# Antibody Fv edits against Immunity protein 35

A phenylalanine sits in a loop of Immunity protein 35 from Chryseobacterium, offering an aromatic ring to the light chain of an antibody Fv. The rest of the site combines hydrophobic strand residues with lysines, arginines and other polar side chains. All structures and binding effects described here are computed predictions, not experimental measurements.

Target sequence: MNYTQKEILEKAKIILKDLQAKYYNEKNIKGASFEKEKSIHGNENKKLPCWTVLINEPVFNSSIFLYISDEDAEPIYIRSKHKTSEIIKNSDGTYIRK

Starting Fv: VH: EVQLVQSGAEVKKPGASVKVSCKASGYTSDIYSLHWVRQAPGQGLEWIGGIIPKFNYTVYRRKFQGRVTMTADTSTSTVYMELSSLRSEDTAVYYCARLSEDSDVDVWGQGTLVTVSS VL: DVQVTQSPSSLSASVGDRVTITCRSSQSTESDFGKLSISWYLHKPGKAPQLLIYEDSNRASGVPDRFSGSGSGTDFTLTISSLQPEDFATYYCMQDGLSPLTFGQGTKVEIK

Folding the sequences together gives this model.
């Protein structure tokens, strides 16, 4: 485990400000949990140490999961019910959905 | 391979509480959602709420708020649903379930009959 | 809350019949926050519900190909192309893209 929960939650705020924009509210971030060997969506033979950040979406009252690699504290993808989006970082350092 | 095993049938008096357990096995991740669904005699299926055990995060259907509590013991992989202030219309079979999210498989517990009678 | 309404409430049919059950949701949406999805279940007394169709049209593992799901937006259909003796049961649609999860009222398929 290379990062603490606190560090991951602070990183999640940065990522979510970019992704959610006007809908961002840090009160919706409910916690982060570590898994040593997380199977990656779209490449199930590959496992890595990963943090899952739980976010409540208050408009639809649903759960959103943000996945952050413990290898570099960078986001991999964000998952809502029946929808998964890979996250990439633009050249200006802004996080976007691919 | 995921399995859900529930506690046995219960008979309760009106005004009492019932606590039903659901033991999960076969998960490869400790992050998962479990849902509680009931069916009263002659009625349809009714969602009660759900829990994400690792986060102790719960969502309850509004009509059950104030009477239902869902908890988890992650050391035993067991989730509990407690329903208080029981009435005769709470007589039902209560199911815990892992509902299909990104997979072609649901897993349901065997059901727990709760009978509320005087 | 998203409501789903099934029709018919019941029907009588014979083995070999084609059966169609409809489900209408009160809204249809896809956003960065979630996607509405319809699942179909078969339920017999004394047994747990059995998933037939997930994400509108995908057949669950082990489900015979006589079961098919279709539809989009707010209108969804379960079709049984040739009814078998084991198919006499109550069928439910459920939306599971948003909380609370909501079931239709059920459609009881009875032997004629």
């Amino acid at each position: 485990m290379n990062y603490t929960q606190k560090e991951i939650l602070e990183k999640a705020k940065i990522i979510l400000k970019d992704l959610q924009a006007k809908y961002y509210n840090e009160k919706n971030i409910k916690g982060a949990s570590f898994e040593k060997e997380k199977s990656i969506h779209g490449n199930e033979n590959k496992k890595l140490p990963c943090w899952t950040v739980l976010i409540n979406e208050p408009v639809f009252n649903s759960s959103i999961f943000l996945y952050i690699s413990d290898e570099d504290a960078e986001p991999i993808y964000i998952r809502s019910k029946h929808k998964t989006s890979e996250i990439i970082k633009n050249s200006d350092g802004t996080y976007i959905r691919k | 391979e995921v399995q859900l095993v529930q506690s046995g049938a219960e008979v309760k008096k009106p005004g009492a509480s019932v606590k039903v357990s659901c033991k999960a096995s076969g998960y490869t991740s400790d992050i998962y959602s479990l849902h509680w669904v009931r069916q009263a005699p002659g009625q349809g299926l009714e969602w009660i709420g759900g829990i994400i055990p690792k986060f102790n995060y719960t969502v309850y259907r509004r009509k059950f708020q104030g009477r239902v509590t869902m908890t988890a013991d992650t050391s035993t992989s067991t989730v509990y649903m407690e329903l208080s202030s029981l009435r005769s219309e709470d007589t039902a079979v209560y199911y815990c379930a892992r509902l299909s999210e990104d997979s072609d498989v649901d897993v349901w517990g065997q059901g727990t009959l709760v009978t509320v009678s005087s | 809350d998203v409501q789903v309404t099934q029709s018919p409430s019941s029907l009588s049919a014979s083995v070999g019949d084609r059966v169609t059950i409809t489900c209408r949701s009160s809204q249809s949406t896809e956003s960065d926050f979630g996607k509405l999805s319809i699942s179909w279940y078969l339920h017999k007394p004394g047994k747990a519900p059995q998933l037939l169709i997930y994400e509108d049209s995908n057949r669950a593992s082990g489900v015979p190909d006589r079961f098919s799901g279709s539809g989009s937006g707010t209108d969804f259909t379960l079709t049984i192309s040739s009814l078998q003796p084991e198919d006499f049961a109550t069928y439910y649609c459920m939306q599971d893209g948003l909380s609370p999860l909501t079931f239709g009222q059920g459609t009881k398929v009875e032997i004629k």

Binder residues carry H: for the heavy chain or L: for the light chain, and target residues have no prefix. Numbering is sequential along each chain rather than following an antibody scheme.

In the starting model, CDR-L1 and CDR-L3 meet that phenylalanine, Phe60. CDR-H2 covers the strands around Leu54, and acidic CDR-H3 residues pair with Arg79.

## H:I31Y

The predicted outcome of H:I31Y is no real change in binding to the target. In CDR-H1, H:Ile31 rests against Glu35 and Thr52, whereas the larger tyrosine finds no lasting partner. Elsewhere, hydrogen bonds to Glu35 and Asn56 disappear, while L:Phe33 leaves Tyr23 for Ile78, Ser80 and Arg97. These shifts may offset one another, and the starting Fv remains the best design so far.

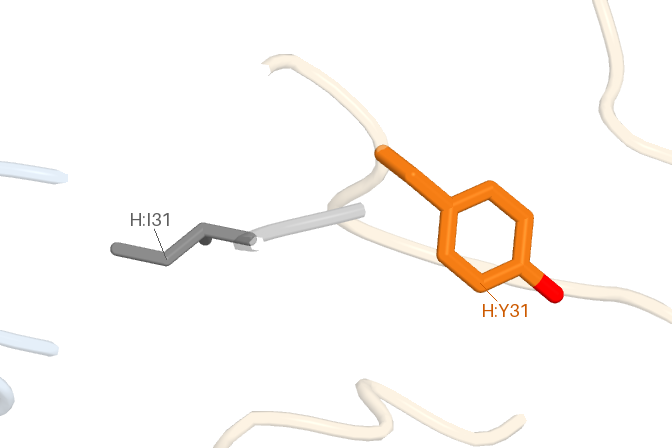
H:I31Y with the old binder overlaid on the new pose, the old side chain gray and the new one orange; target residues, blue in close-ups, are too distant to appear here. Throughout, dashed lines are the polar contacts of just the one model drawn; the discussion ignores those that don't recur across predictions.

## L:P100R

Introduced into the binder, L:P100R gives a predicted affinity that is greatly improved. L:Pro100 in CDR-L3 has no persistent target contact, while arginine donates a hydrogen bond to the Asn61 backbone. The heavy chain also settles differently: H:Ile31 and H:Phe55 replace H:Ile52 against Phe65, H:Glu101 bonds to Tyr67, and H:Ser29 and H:Ile31 release Glu35.

Arginine's reach may help, as may freeing the loop from proline's backbone constraint, so the new bond need not explain the whole gain. The edit is carried forward.

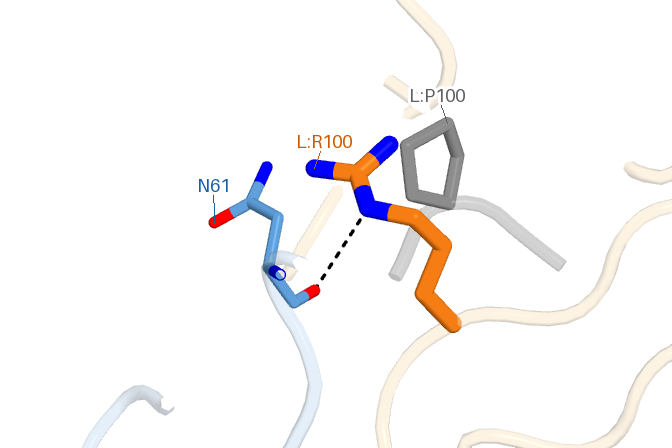
L:P100R beside Asn61, with the old binder overlaid on the new pose.

## H:K54M

A change is made to CDR-H2: H:K54M. Modelled binding stays about the same. Methionine preserves the lysine's packing against Ser33 but cannot form its salt bridge with Glu35, suggesting that this charge pair contributes little net benefit. H:Ile52 also loses Leu54, and the bond from L:Arg100 to Asn61 lapses. Lysine stays.

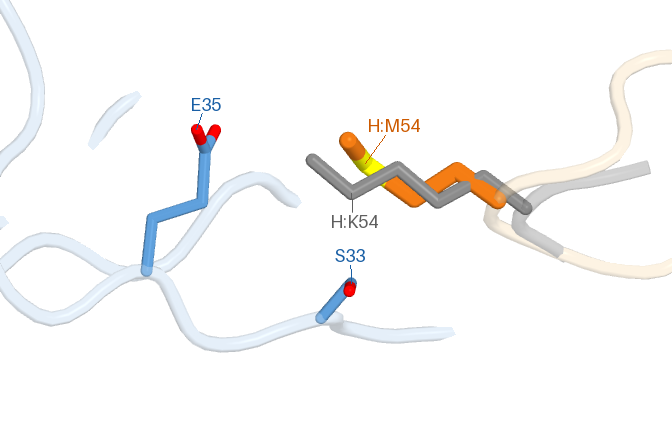
H:K54M with Ser33 and Glu35.

## L:E30Q

The computed outcome of L:E30Q is essentially unchanged binding. L:Glu30 in CDR-L1 forms a salt bridge with Lys83, while neutral glutamine only grazes Phe60. Hydrogen bonds from L:Asp1 and L:Arg100 to Asn61, and from L:Ser31 to Lys83, also go. The contacts do not explain why these losses cost so little. The edit is not kept.

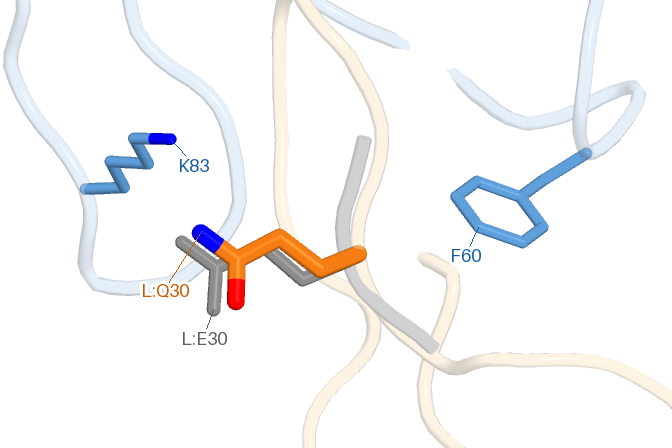
L:E30Q with Phe60 and Lys83.

## L:E30I

Placed at the same position, L:E30I gives an expected affinity that is conserved. Isoleucine likewise gives up the Lys83 salt bridge and, although hydrophobic, hardly reaches Phe60. L:Tyr54 gains contact with His82, while other light-chain contacts with Phe60, Asn61 and Lys83 drop away. The position appears tolerant of quite different chemistries, and glutamate remains.

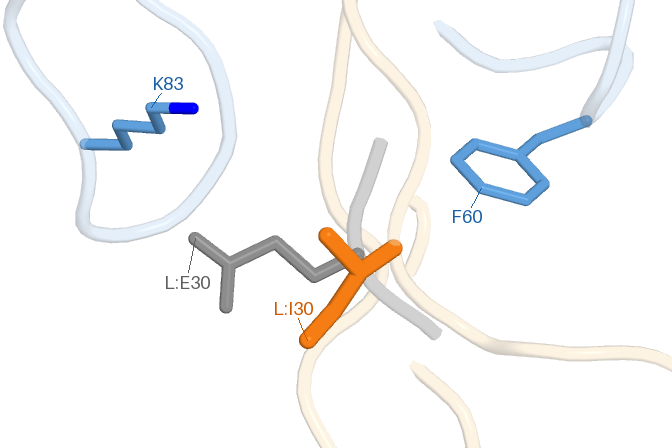
L:E30I with Phe60 and Lys83.

## H:E101L

CDR-H3 receives the edit H:E101L. The predicted outcome for binding is an improvement. H:Glu101 lies against Phe65 and Arg79, with a hydrogen bond to Tyr67 and a salt bridge to Arg79. Leucine surrenders those polar interactions, keeps the packing and extends it to Ser80. Elsewhere, H:Ile52 loses Leu54 and L:Glu30 loses its bridge to Lys83.

The Phe65 ring and the aliphatic stem of Arg79 probably suit a nonpolar neighbour, which avoids the cost of stripping water from a carboxylate. Leucine joins L:Arg100 in the best design so far.

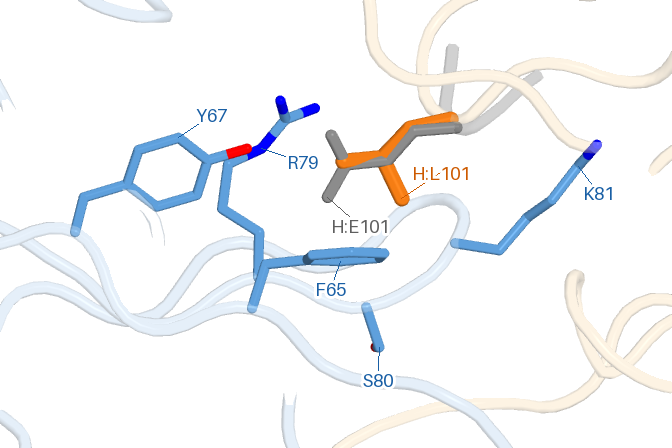
H:E101L among Phe65, Tyr67, Arg79, Ser80 and Lys81.

## H:L101T

The modelled outcome of H:L101T is a loss of binding strength. Threonine still touches Phe65 but lacks leucine's contacts with Arg79 and Ser80. Together with the glutamate comparison, this suggests that the position rewards both reach and hydrophobicity, which short, polar threonine supplies poorly. Leucine is retained.

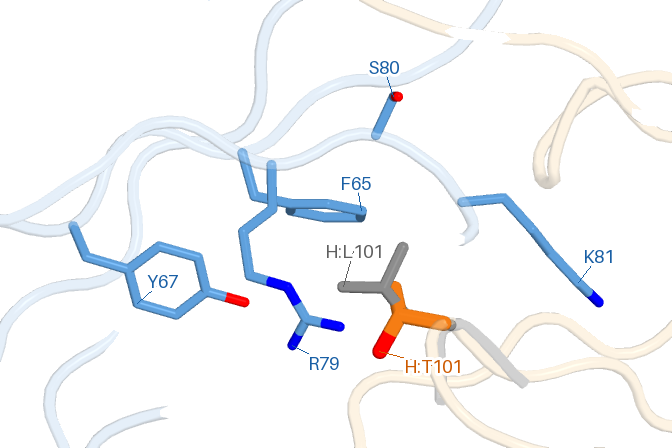
H:L101T among Phe65, Tyr67, Arg79, Ser80 and Lys81.

## L:L36T

Introduced into CDR-L1, L:L36T leaves predicted affinity about where it was. Both leucine and threonine lie against Phe60, so a smaller side chain seems sufficient here. L:Glu30 and L:Lys35 pick up Lys83, and L:Phe33 picks up Tyr23, without a net benefit. The edit is set aside.

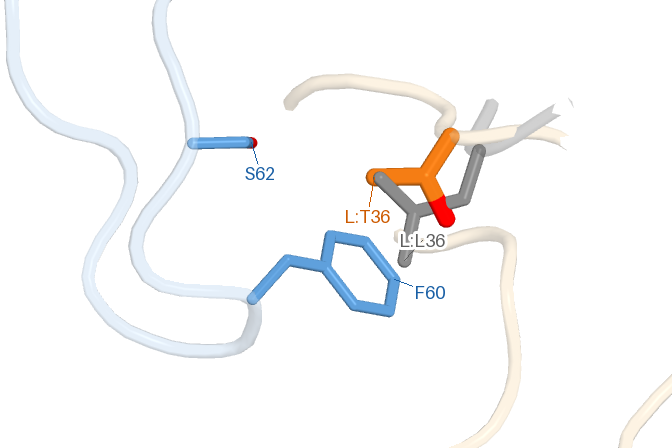
L:L36T with Phe60 and Ser62.

## L:E55S

A change is made to CDR-L2: L:E55S. The computed outcome for binding is no appreciable change. Serine stays in contact with His82 but lacks glutamate's hydrogen bond to it. New interactions may compensate: H:Asp102 with His41, L:Glu30 with Lys83, and L:Phe33 with Tyr23. The best design so far keeps glutamate.

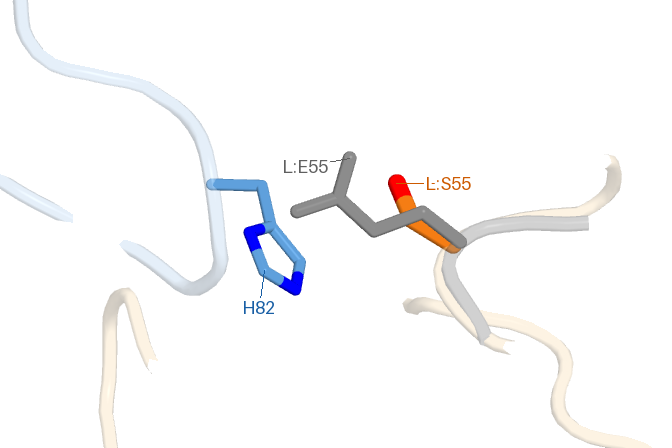
L:E55S beside His82.

## H:L99S and L:G34V

The predicted outcome of H:L99S together with L:G34V is a gain in binding to the target. In CDR-H3, H:Leu99 only brushes Lys81, whereas serine hydrogen-bonds to it. Nearby, H:Ser103 gains a backbone hydrogen bond to Lys81, and H:Asp104 gains a salt bridge with Lys81 and a hydrogen bond to His82. In CDR-L1, L:Gly34 skims Phe60, Ser80 and Lys83, while valine sits against Glu57 and Phe60.

A small hydroxyl side chain may let CDR-H3 close around the lysine, and valine supplies nonpolar surface that glycine lacks. Neither edit is tested alone, so the gain belongs to the pair. Both are carried forward.

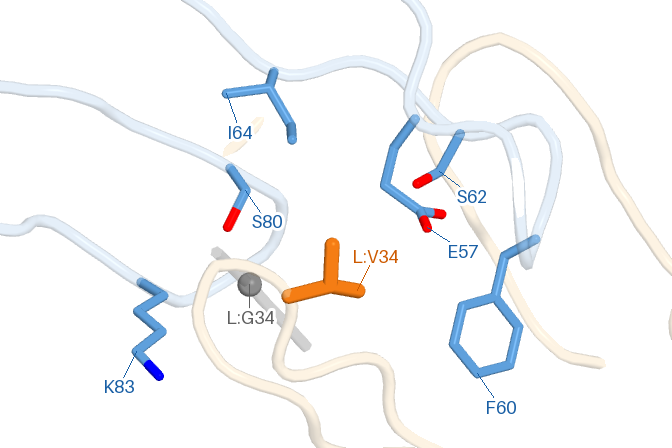
L:G34V among Glu57, Phe60, Ser62, Ile64, Ser80 and Lys83.

## H:D102Q

Introduced into CDR-H3, H:D102Q gives a modelled affinity that is conserved. The aspartate's salt bridge with Arg79 gives way to a glancing contact with His82, and L:Leu98 gains contact with Ser63. As at H:101, an acidic partner for Arg79 appears dispensable, though here its removal brings no advantage. Aspartate stays.

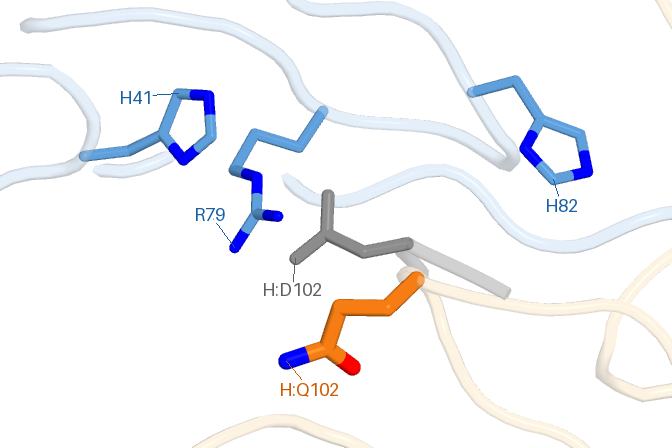
H:D102Q with His41, Arg79 and His82.

## L:S99T

CDR-L3 receives the edit L:S99T. Binding is expected to stay much the same. Serine hydrogen-bonds to Ser63 and the Asn61 backbone, while threonine only brushes the stretch from Asn61 to Ser63. L:Gly97 moves its backbone hydrogen bond from Ser63 to Ser62, suggesting that the loop adjusts to the added methyl group. Serine is retained.

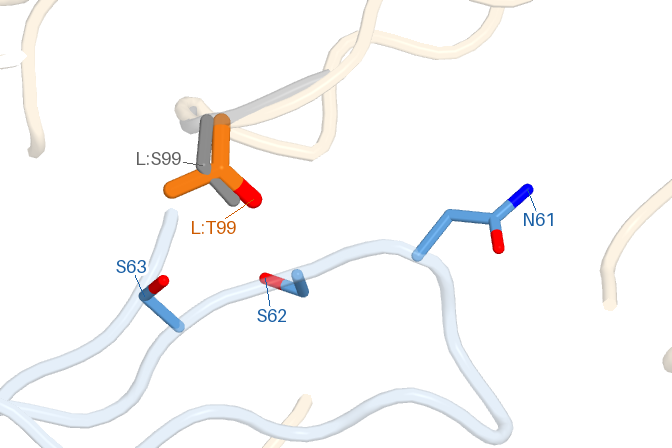
L:S99T along Asn61, Ser62 and Ser63.

## L:E30Q in the current background

The outcome of L:E30Q, now made on the best design so far, is again no real change in predicted binding. Here glutamate makes only marginal contact with Lys83, and glutamine only marginal contact with Phe60. With apparently little at stake for either side chain, the edit is not adopted.

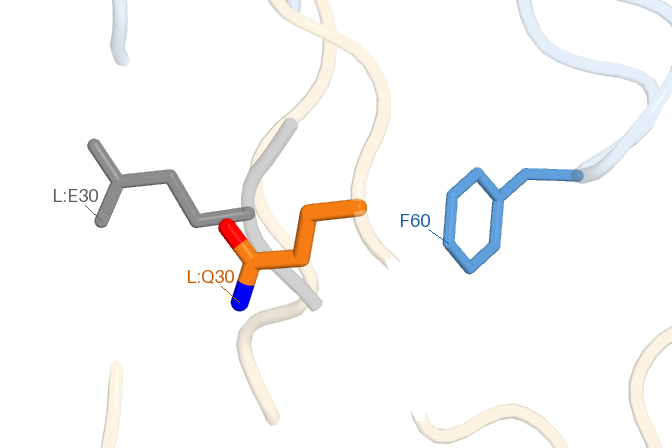
L:E30Q near Phe60, with the old binder overlaid on the new pose.

## H:D104E

Placed in CDR-H3, H:D104E gives a computed affinity that is maintained. The longer acid keeps the hydrogen bond to His82 but loses the salt bridge with Lys81, and L:Arg100 slips off Asn61. Other partners of Lys81, including L:Asp96, may cushion the loss. Aspartate remains.

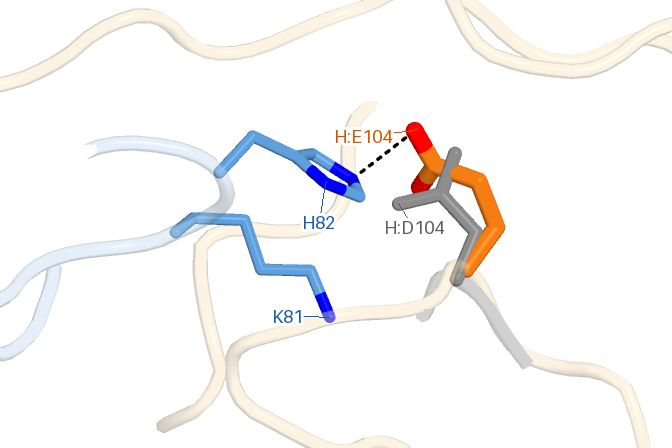
H:D104E with Lys81 and His82.

## L:Q95A

A change is made to CDR-L3: L:Q95A. The modelled outcome for binding is no clear change. Glutamine lies against Phe60, while alanine makes no sustained target contact. Other light-chain residues surround the ring, which may make this contact redundant. The edit is not kept.

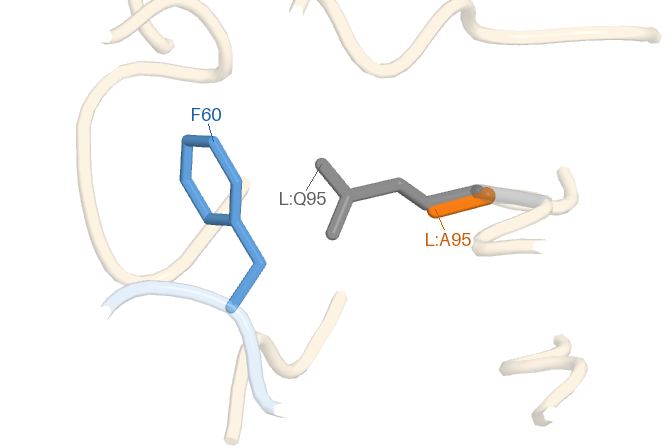
L:Q95A near Phe60.

## L:S37N

Introduced into CDR-L1, L:S37N gives a similar predicted affinity. Serine and asparagine both sit at the edge of contact with His82, so the larger amide seems to add nothing useful. L:Gln27 also loses its packing against Phe60. Serine stays.

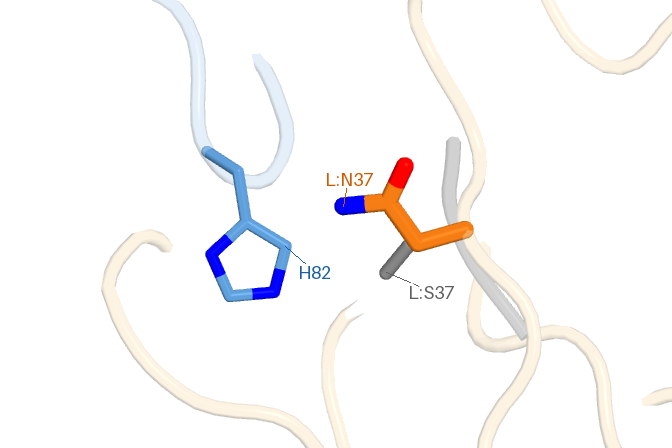
L:S37N near His82.

## The Fv with L:P100R, H:E101L, H:L99S and L:G34V

The best design overall carries these four edits. It is predicted to bind far better than the starting Fv, and its interface is modelled with confidence.

Final Fv: VH: EVQLVQSGAEVKKPGASVKVSCKASGYTSDIYSLHWVRQAPGQGLEWIGGIIPKFNYTVYRRKFQGRVTMTADTSTSTVYMELSSLRSEDTAVYYCARSSLDSDVDVWGQGTLVTVSS VL: DVQVTQSPSSLSASVGDRVTITCRSSQSTESDFVKLSISWYLHKPGKAPQLLIYEDSNRASGVPDRFSGSGSGTDFTLTISSLQPEDFATYYCMQDGLSRLTFGQGTKVEIK

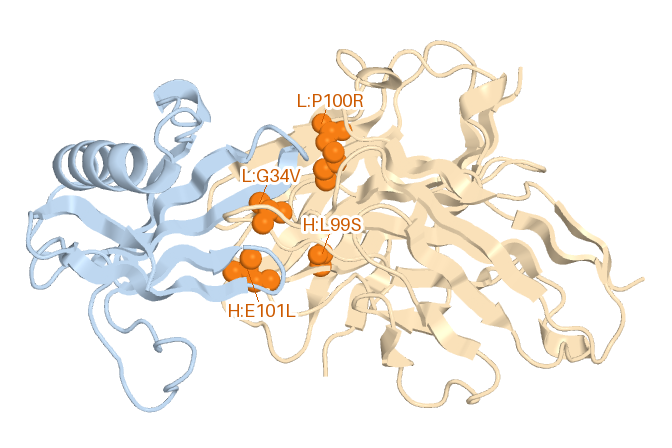
The whole final complex, with the target pale blue, the binder pale orange and side chains that differ from the start shown as orange spheres.

## What this target wants from a binder

The predictions favor hydrophobic cover for both Phe60 and Phe65. At Phe65, they prefer leucine at H:101 to glutamate or threonine. H:Ile31, H:Phe55 and L:Leu98 complete that patch, H:Phe55 and H:Tyr57 cover Leu54, and L:Phe33 reaches Leu19, Gln20, Ile78 and Arg97. These binder aromatics are never varied, so their importance is inferred from contacts alone.

Beside Asn61, the predictions strongly favor arginine over proline at L:100, although the final arginine rests against that residue without its earlier hydrogen bond. They also favor the combination of a compact hydrophobe at L:34, against Phe60, and a small hydrogen-bonding residue at H:99, where CDR-H3 and L:Asp96 surround Lys81 with polar groups.

The choices to avoid are proline at L:100, an acidic or short polar residue at H:101, and reverting H:Ser99 and L:Val34 together. Salt bridges should not be assumed essential, since those from H:54, H:102, H:104 and L:30 can each be lost with little predicted effect on binding, though their joint removal is untested. The edits tried at H:31, L:36, L:37, L:55, L:95 and L:99 are tolerated but offer no predicted gain.